# Fitting a minibinder to TusD

This site on TusD, a sulfurtransferase complex subunit from Buchnera aphidicola, asks for several kinds of chemistry at once. A strand edge offers backbone hydrogen bonds, a neighbouring helix presents hydrophobic side chains, and polar and charged groups border both. A binder has to cover the greasy surface without leaving those polar groups buried and unpaired.

All structures and outcomes here are computed predictions, plausible but untested by experiment.

Target sequence: MLVYTILVTSSVLESQNSRSAFLFVNSLLHNTSHSIHSIFFYSNGAFNGTTMIKIDEIDLSEKWYKLSKIFSINLYICSTAAQDRGIIPSHIKQCTDLHENIRHGFQLAGLGQLIYAILNTDRFLQF

Starting binder, 81 residues: GKGEILLPPGEPTEVTIVDKKAGYRATVTFTPEELDMRFWDVATGEEVDPETNPTLREFAEIMRIVFEQQRKLLEELEAEQ

This is the structural model for those sequences.
């Protein structure tokens, strides 16, 4: 049994990488006894954790959330990548009409958490 | 919607892998037509055949499954109006 850390750096709008990442994770968890500690969404990959992108027939952020519940996977969005892209977590007080756009089940995290995960898992994949 | 997914055509998907315990690294590149996988022993720098190592063989098989699933999805989307 091996433990994986996954890094996703692109959105569904710019490449197939985020979709390939989901397919890999789904296949790994269903076809092996290996596990995933955490999946980090960095750079444009941060958009995978937003409710504002539903332009494909496959809502990957919802699929990520459902998979994370079944297999107890941590879904992390890098906080600086989120801030740079206008991704709004809960509890930001601005105007009364603004709503969070981070998908439920995703958490903000720093790059230090990514480094910790890489150092404490067996395999690291970057998509 | 039921429309085509707007994806960048022809751009390969590249996955970089580091396996610290076994001492391997790999690259996996997808195109719409081909899957290319290359593996290296980190200590020697030599390219390795994944069929000679059970854990690399298993990983390669998972990537083949991913490639086929991605191909099937693209075929289904092209068949829709």
């Amino acid at each position: 049994m091996l433990v994986y850390t996954i890094l996703v750096t692109s959105s569904v709008l710019e490449s197939q990488n985020s979709r390939s990442a989901f397919l890999f994770v789904n296949s790994l968890l269903h076809n092996t006894s290996h596990s995933i500690h955490s999946i980090f969404f960095y750079s444009n990959g941060a958009f995978n954790g937003t409710t504002m992108i539903k332009i494909d027939e496959i809502d990957l952020s919802e699929k990520w959330y459902k998979l994370s519940k079944i297999f107890s996977i941590n879904l992390y969005i890098c906080s600086t990548a989120a801030q740079d892209r206008g991704i709004i977590p809960s509890h930001i007080k601005q105007c009364t009409d603004l709503h969070e756009n981070i998908r439920h089940g995703f958490q903000l995290a720093g790059l230090g958490q990514l480094i910790y995960a890489i150092l404490n898992t067996d395999r690291f994949l970057q998509f | 919607g039921k429309g085509e997914i707007l994806l960048p055509p022809g751009e390969p998907t590249e996955v970089t892998i580091v396996d610290k315990k076994a001492g391997y690294r790999a690259t996996v590149t997808f195109t719409p037509e081909e899957l290319d996988m290359r593996f290296w022993d980190v200590a020697t720098g030599e390219e390795v055949d994944p069929e000679t190592n059970p854990t690399l063989r298993e990983f390669a098989e998972i990537m083949r499954i991913v490639f086929e699933q991605q191909r099937k999805l693209l075929e289904e989307l092209e068949a829709e109006q």

At the outset, the binder's first strand pairs with the target's strand, its helix lies across target Leu23, Phe24 and Leu28, and its N-terminal loop reaches target Gln16. Each mutant is made from, and compared with, the best design so far. Residues belong to the binder unless marked as the target's.

## T16I

Thr16, in the first strand, pairs backbone to backbone with target Gln126. With T16I, the binder is predicted to bind about as strongly. Isoleucine keeps the hydrogen bond, which does not involve the side chain. The starting design stays.

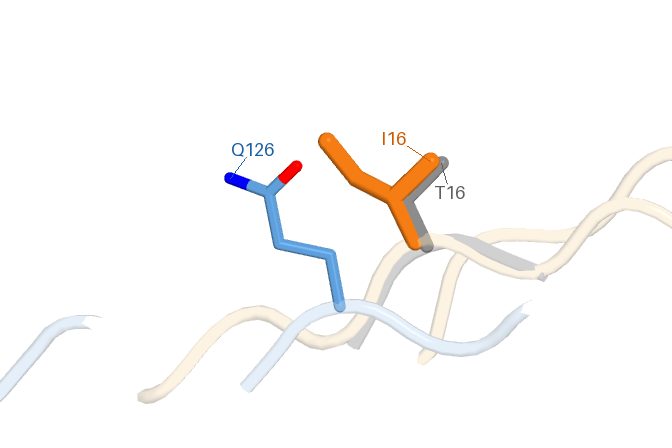
T16I beside target Gln126, with the old side chain gray, the new one orange and the target's residues blue. Each close-up shows one of several predicted models, with close polar atoms joined by dashes; the discussion ignores those that don't recur across predictions.

## V66L + Q70W

In the helix, Val66 rests on target Leu23 and Phe24, and Gln70 hydrogen-bonds to target Ser20. The V66L + Q70W variant shows far poorer predicted binding. It has no reliable modelled placement, so its contacts cannot be read. Two larger side chains may crowd this helix face.

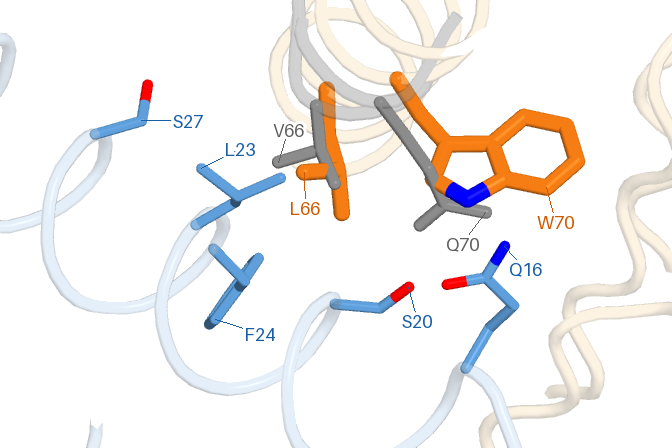
V66L + Q70W with target Gln16, Ser20, Leu23, Phe24 and Ser27.

## P8R

Pro8, in the N-terminal loop, lies against target Glu14 and Ser15. In mutant P8R, predicted binding is enhanced, and the mutation is carried forward. Arg8 contacts target Gln16 and hydrogen-bonds to it through the binder's backbone. Ile5 gains target Phe22 and Leu23, and the Gly3 backbone bonds to target Lys63. Arginine's charge sits awkwardly near target Arg19, so the likelier benefit is losing proline, which frees a backbone NH and lets the loop resettle.

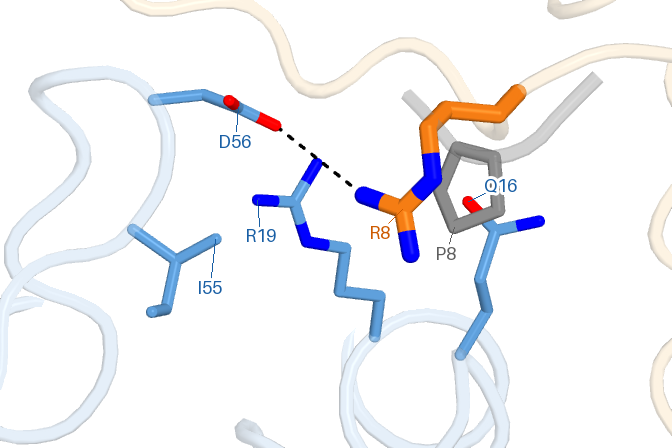
P8R with target Gln16, Arg19, Ile55 and Asp56, the old binder overlaid on the new pose.

## I5Q + I17V

Ile5 nestles among target Arg19, Phe22, Leu23, Ile58 and Lys63, while Ile17, in the first strand, touches target Leu125. Given I5Q + I17V, the binder is expected to bind less strongly. Val17 keeps its partner, but Gln5 finds no lasting contact and Leu7 loses target Gln16 and Arg19. A polar amide probably suits this largely hydrophobic patch poorly, though Val17 may share the blame.

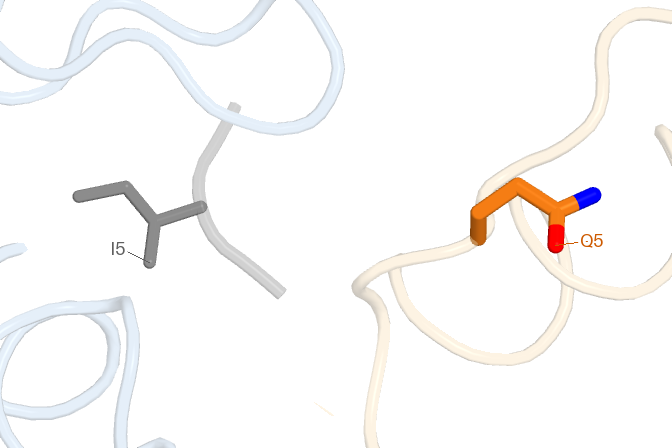
I5Q, the old binder overlaid on the new pose, with no target residue near enough to draw.

## L6V + F30I

Leu6 grazes target Gln16 and Arg19, and Phe30, in the second strand, contacts target Ser20. The L6V + F30I variant shows poorer predicted binding. Val6 makes no steady contact, Ile30 only brushes target Ser20, and Ile5 loses target Arg19 and Phe22. Valine's branching close to the backbone might disturb the loop, but the two effects cannot be separated.

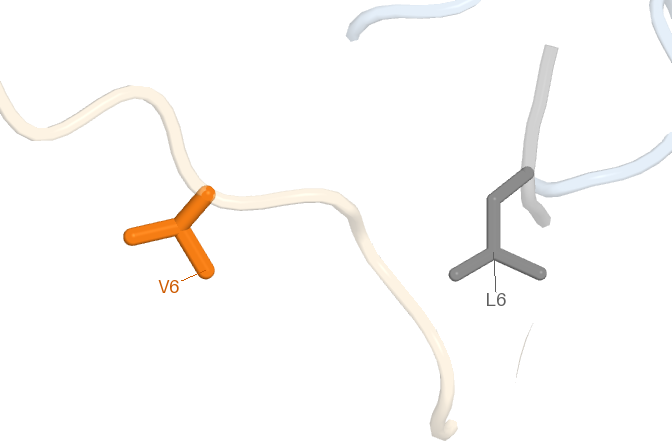
L6V, the old binder overlaid on the new pose, with no target residue in range.

## R8P + T31I

Arg8 holds target Gln16, whereas Thr31, in the second strand, has no steady partner. In mutant R8P + T31I, computed binding is greatly diminished. Pro8 returns to target Ser15, the backbone bond to target Gln16 disappears, and Gly3 and Ile5 lose contacts. This fits the idea that proline hampers the loop, although Ile31 may add to the cost.

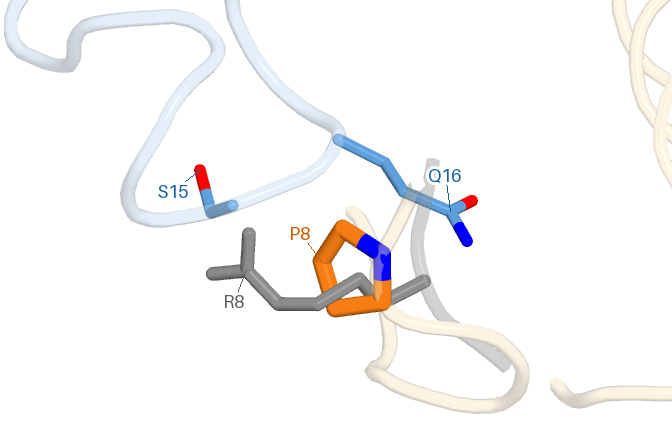
R8P with target Ser15 and Gln16, the old binder overlaid on the new pose.

## L6N + E58Q

Leu6 lightly touches target Gln16 and Arg19, and Glu58, in the helix, hydrogen-bonds to target His34. With L6N + E58Q, the binder is predicted to bind much less strongly. Gln58 keeps that bond, while Asn6 pairs its backbone with target Leu13 and Ile5 leaves target Arg19 and Phe22. A displaced loop, the lost negative charge or both could be responsible.

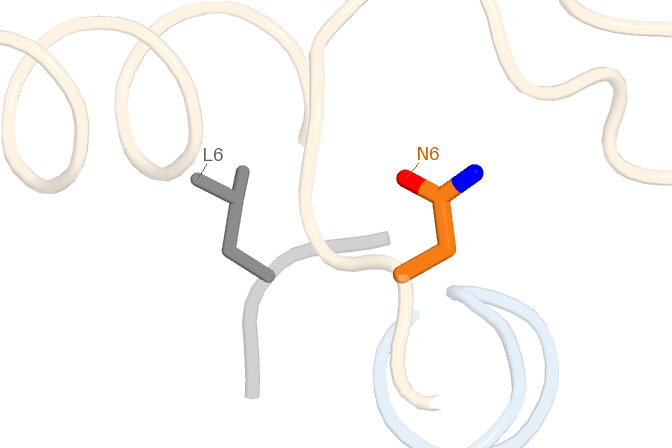
L6N, the old binder overlaid on the new pose, with no target residue drawn.

## L6M + L7F

Next to the loosely engaged Leu6, Leu7 sits against target Gln16, Arg19 and Leu23. The L6M + L7F variant shows much poorer modelled binding. Met6 reaches target Asp56, and Phe7 meets target Arg19 and Ile55, but Gly3 and Ile5 again lose contacts. The new side chains seem to draw the loop into a less useful position, so hydrophobicity alone appears insufficient.

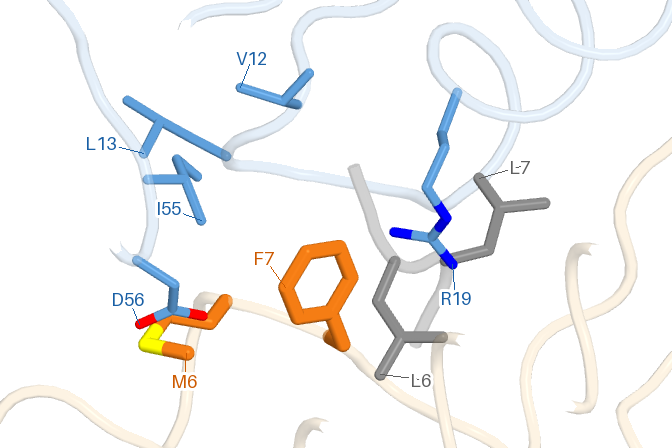
L6M + L7F with target Val12, Leu13, Arg19, Ile55 and Asp56, the old binder overlaid on the new pose.

## L7M + I65Y

Leu7 spans target Gln16, Arg19 and Leu23, while Ile65, in the helix, skims target Ser27 and Asn31. In mutant L7M + I65Y, predicted binding is sharply diminished. Tyr65 leans on target Ser27, Met7 retains only target Gln16, and Ile5 loses target Leu23. Flexible methionine may fill the site less well than branched leucine, or the bulky tyrosine may interfere.

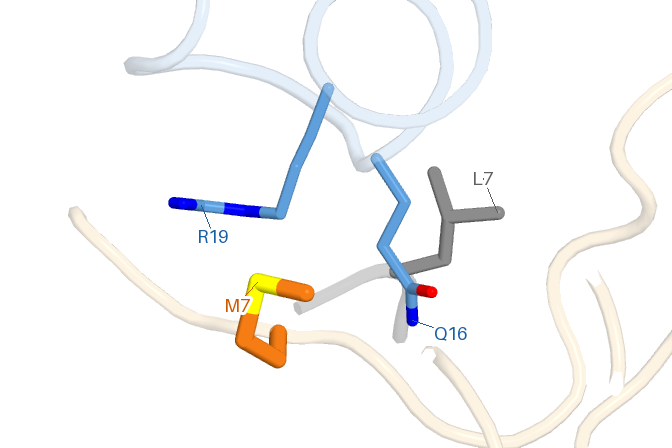
L7M with target Gln16 and Arg19, the old binder overlaid on the new pose.

## L56V + Q69E

Neither Leu56 nor Gln69, both in the helix, steadily contacts the target in the best design so far. Given L56V + Q69E, the binder is expected to bind more strongly, and both mutations are kept. Glu69 hydrogen-bonds to target Ser27 and Asn31, and Val66 regains target Phe24. A carboxylate is a good acceptor for hydroxyl and amide donors, which plausibly explains the gain, though Val56, still out of contact, could act indirectly.

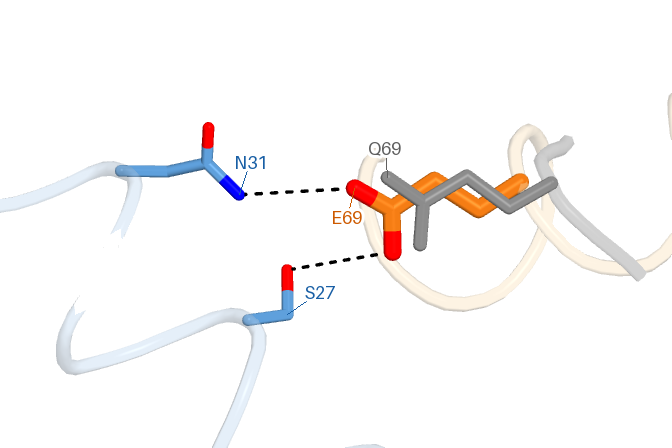
Q69E with target Ser27 and Asn31.

## T16I

Thr16 still pairs with the backbone of target Gln126 in the updated binder. Here the T16I variant shows poorer predicted binding. The pairing survives, but Thr13 loses target Gln16, and the Glu14 backbone loses its bond to target Asn17. The mutation's effect apparently depends on its surroundings, perhaps through how the start of the strand is seated.

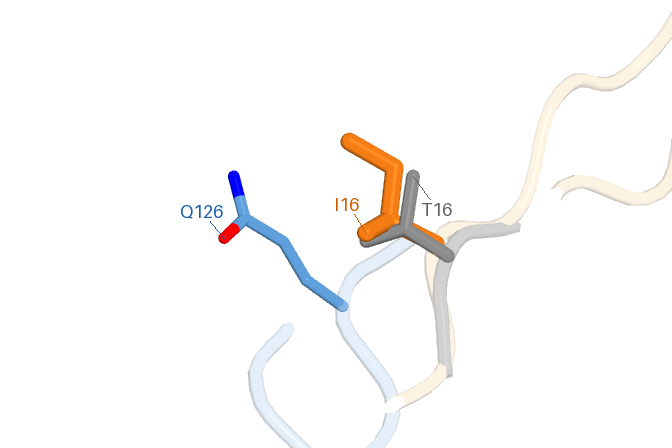
T16I beside target Gln126.

## F59L

Phe59 extends from the helix to target Phe24, Arg123 and Leu125. In mutant F59L, computed binding is greatly diminished. Leu59 touches only target Arg123, and Glu69 loses its bond to target Ser27. This single mutation isolates the position: the aromatic ring probably bridges the target's helix and strand in a way the smaller leucine cannot.

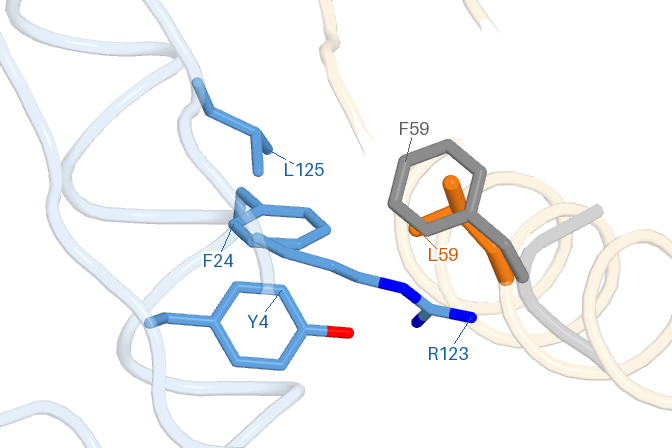
F59L with target Tyr4, Phe24, Arg123 and Leu125.

## E11D + Y24L

Glu11, in the loop, touches target Gln16 and makes a backbone hydrogen bond to it. Tyr24, in the second strand, grazes target Arg123. With E11D + Y24L, the binder is predicted to bind less strongly. Asp11 keeps its contacts and Leu24 has none that last, while Thr13, Glu14 and Val66 lose interactions. The contacts do not reveal which mutation is responsible.

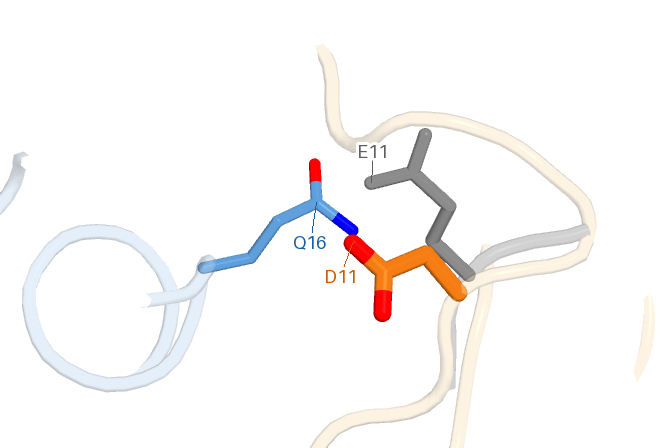
E11D beside target Gln16.

## T27N

Thr27, in the second strand, has no steady contact with the target. The T27N variant shows essentially unchanged predicted binding. Asn27 is equally uninvolved, so this polar exchange probably goes unnoticed at the interface. It is not kept.

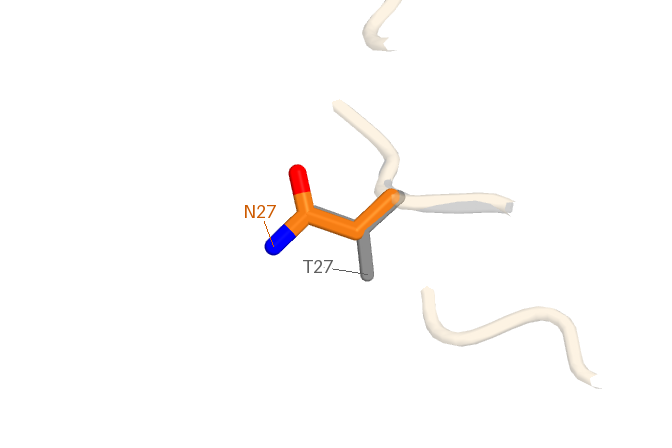
T27N, with no target residue near enough to draw.

## T16I + T31Y

Thr16 pairs with target Gln126, and Thr31 lacks a steady partner. In mutant T16I + T31Y, modelled binding is severely diminished. Ile16 keeps the pairing and Tyr31 stays unengaged. Leu6 replaces Ile5 against target Ile58, and Phe59 loses target Phe24. The harm looks indirect, and since T16I alone costs less, the tyrosine probably contributes.

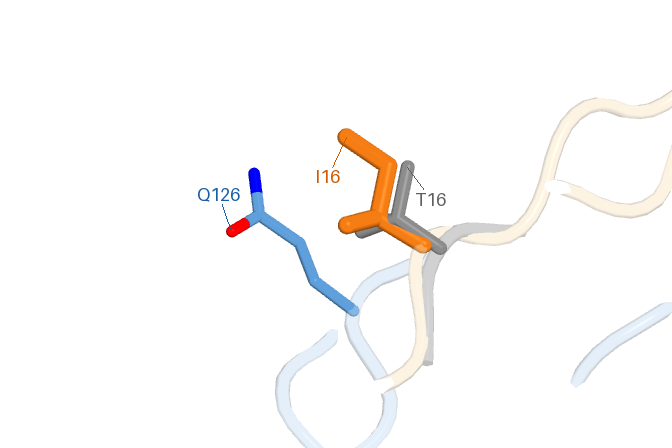
The T16I mutation of this pair, beside target Gln126.

## T16I + F30T

Thr16 has its backbone bond to target Gln126, and Phe30 rests on target Ser20. Given T16I + F30T, the binder is expected to bind more strongly, and both mutations are carried forward. Ile16 keeps the bond and Thr30 makes no steady contact, but Leu7 now reaches target Ser20, the Leu6 backbone bonds to target Arg19, and Glu11 adds a bond to the backbone of target Gln16.

Because T16I alone is unfavorable in this same background, the gain points to F30T, at least alongside Ile16. Removing the ring may give the loop room to settle. The earlier F30I also removes it, but comes paired with a loop mutation that could mask any benefit.

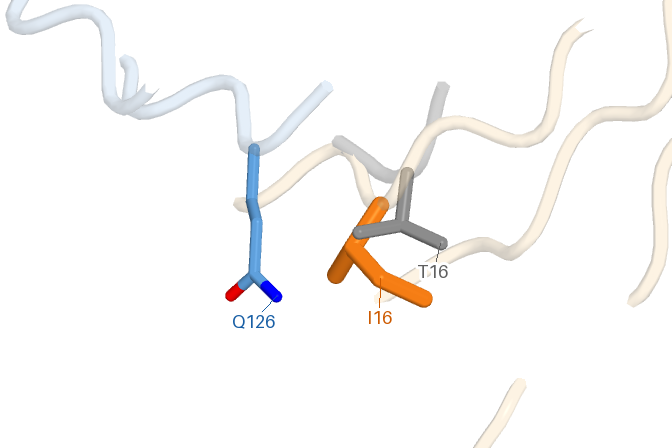
T16I shown with target Gln126.

## R8E

Arg8 bonds through its backbone to target Gln16, with its charge near target Arg19. The R8E variant shows about the same predicted binding, and Arg8 stays. Glu8 keeps the backbone bond and removes the like-charge pairing, while Glu11 loses a bond to target Gln16. Tolerance of opposite charges suggests that the backbone matters most here.

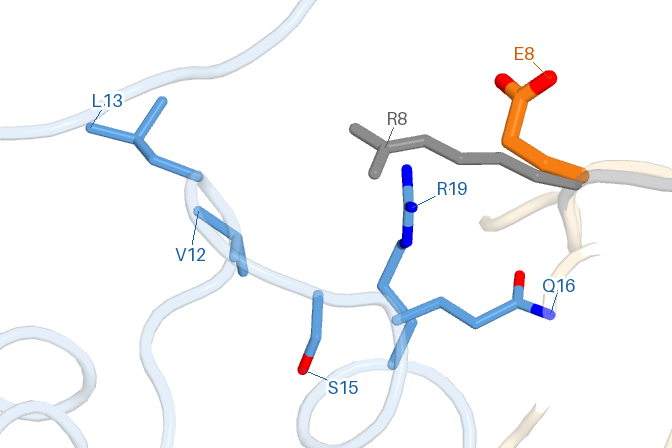
R8E with target Val12, Leu13, Ser15, Gln16 and Arg19.

## E11Q + I62V

Glu11 engages target Gln16, and Ile62, in the helix, covers target Phe24, Ser27, Leu28 and Thr32. In mutant E11Q + I62V, computed binding is roughly preserved, and neither mutation is adopted. Gln11 gives up the bond to the target's backbone, and Val62 gives up target Thr32. Their other contacts persist, suggesting that the lost ones are peripheral.

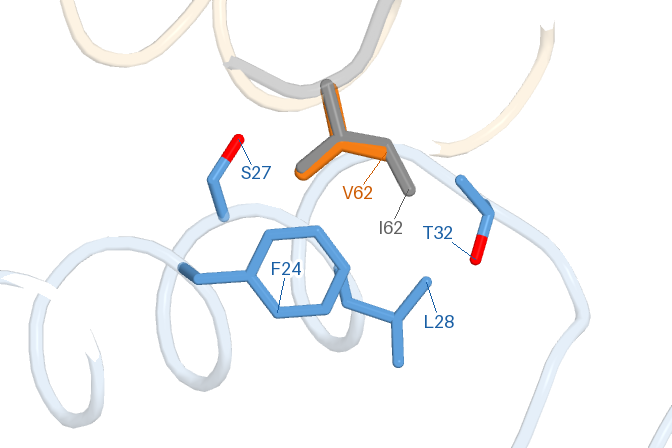
I62V with target Phe24, Ser27, Leu28 and Thr32.

## L7H + V66A

Leu7 now lies across target Gln16, Arg19, Ser20 and Leu23, and Val66 also touches target Leu23. With L7H + V66A, the binder is predicted to bind less strongly. His7 hydrogen-bonds to target Ser20 but drops the other contacts, and Glu11 loses its bonds to target Gln16. Ala66 still reaches target Leu23. A polar bond seems a poor trade for leucine's broad packing, though the smaller alanine may also cost something.

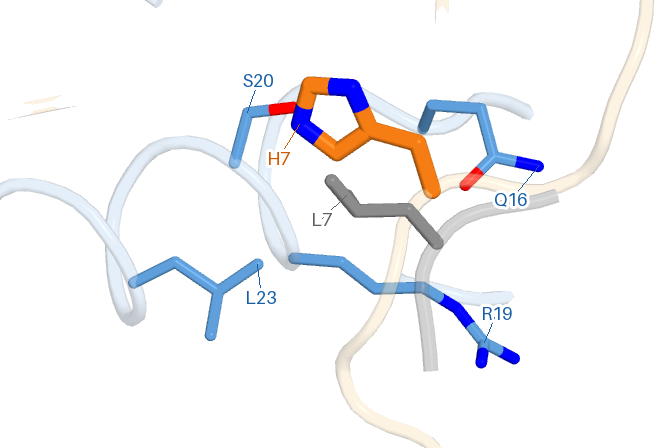
L7H with target Gln16, Arg19, Ser20 and Leu23.

## P8R + T16I + F30T + L56V + Q69E

The best design overall carries these five mutations. It is predicted to bind far better than the start, with a confidently modelled interface.

Final sequence: GKGEILLRPGEPTEVIIVDKKAGYRATVTTTPEELDMRFWDVATGEEVDPETNPTVREFAEIMRIVFEEQRKLLEELEAEQ

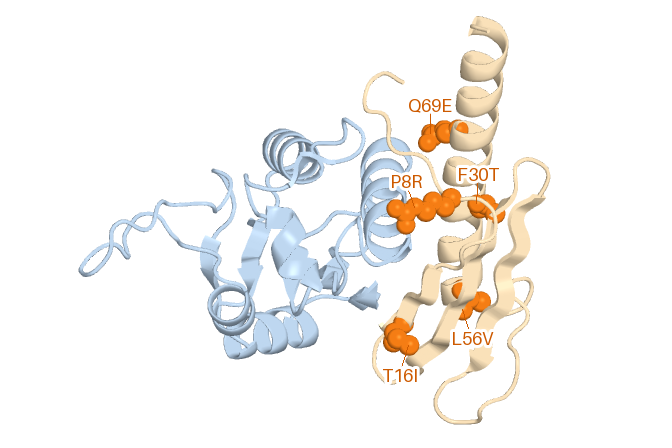
The final complex, with the target pale blue, the binder pale orange and side chains that differ from the start as orange spheres.

## What TusD wants from a binder

The predictions favor a loop lying closely along the target's helix, with branched aliphatic side chains at binder positions 5 and 7. Ile5 occupies the patch around target Phe22, Leu23 and Ile58, and Leu7 stretches from target Gln16 to Leu23. Position 8 accepts either charge but appears to need a backbone free to hydrogen-bond, and a small residue at position 30 may leave the loop room.

They also favor a strand that pairs with target Phe124 and Gln126 through the backbone of binder positions 18 and 16. Hydrophobic Val15 and Ile17 cover target Phe127 and Leu125, while acidic Asp19 and, from the helix, Glu58 form salt bridges with target Arg123.

On the binder's helix, the clearest predicted preference is for aromatic Phe59 against target Phe24, with hydrophobic residues at positions 62, 63 and 66 alongside. Glu69 arrives with an improvement, but its hydrogen bonds are not among the final contacts, so its role is less certain.

The predictions argue against proline at position 8, leucine at 59, and added bulk at 66 and 70 together. Every mutant altering Ile5, Leu6 or Leu7 also fares worse, although each carries a second mutation. The safest inference is to preserve that loop's packing, even when a substitution offers a new hydrogen bond.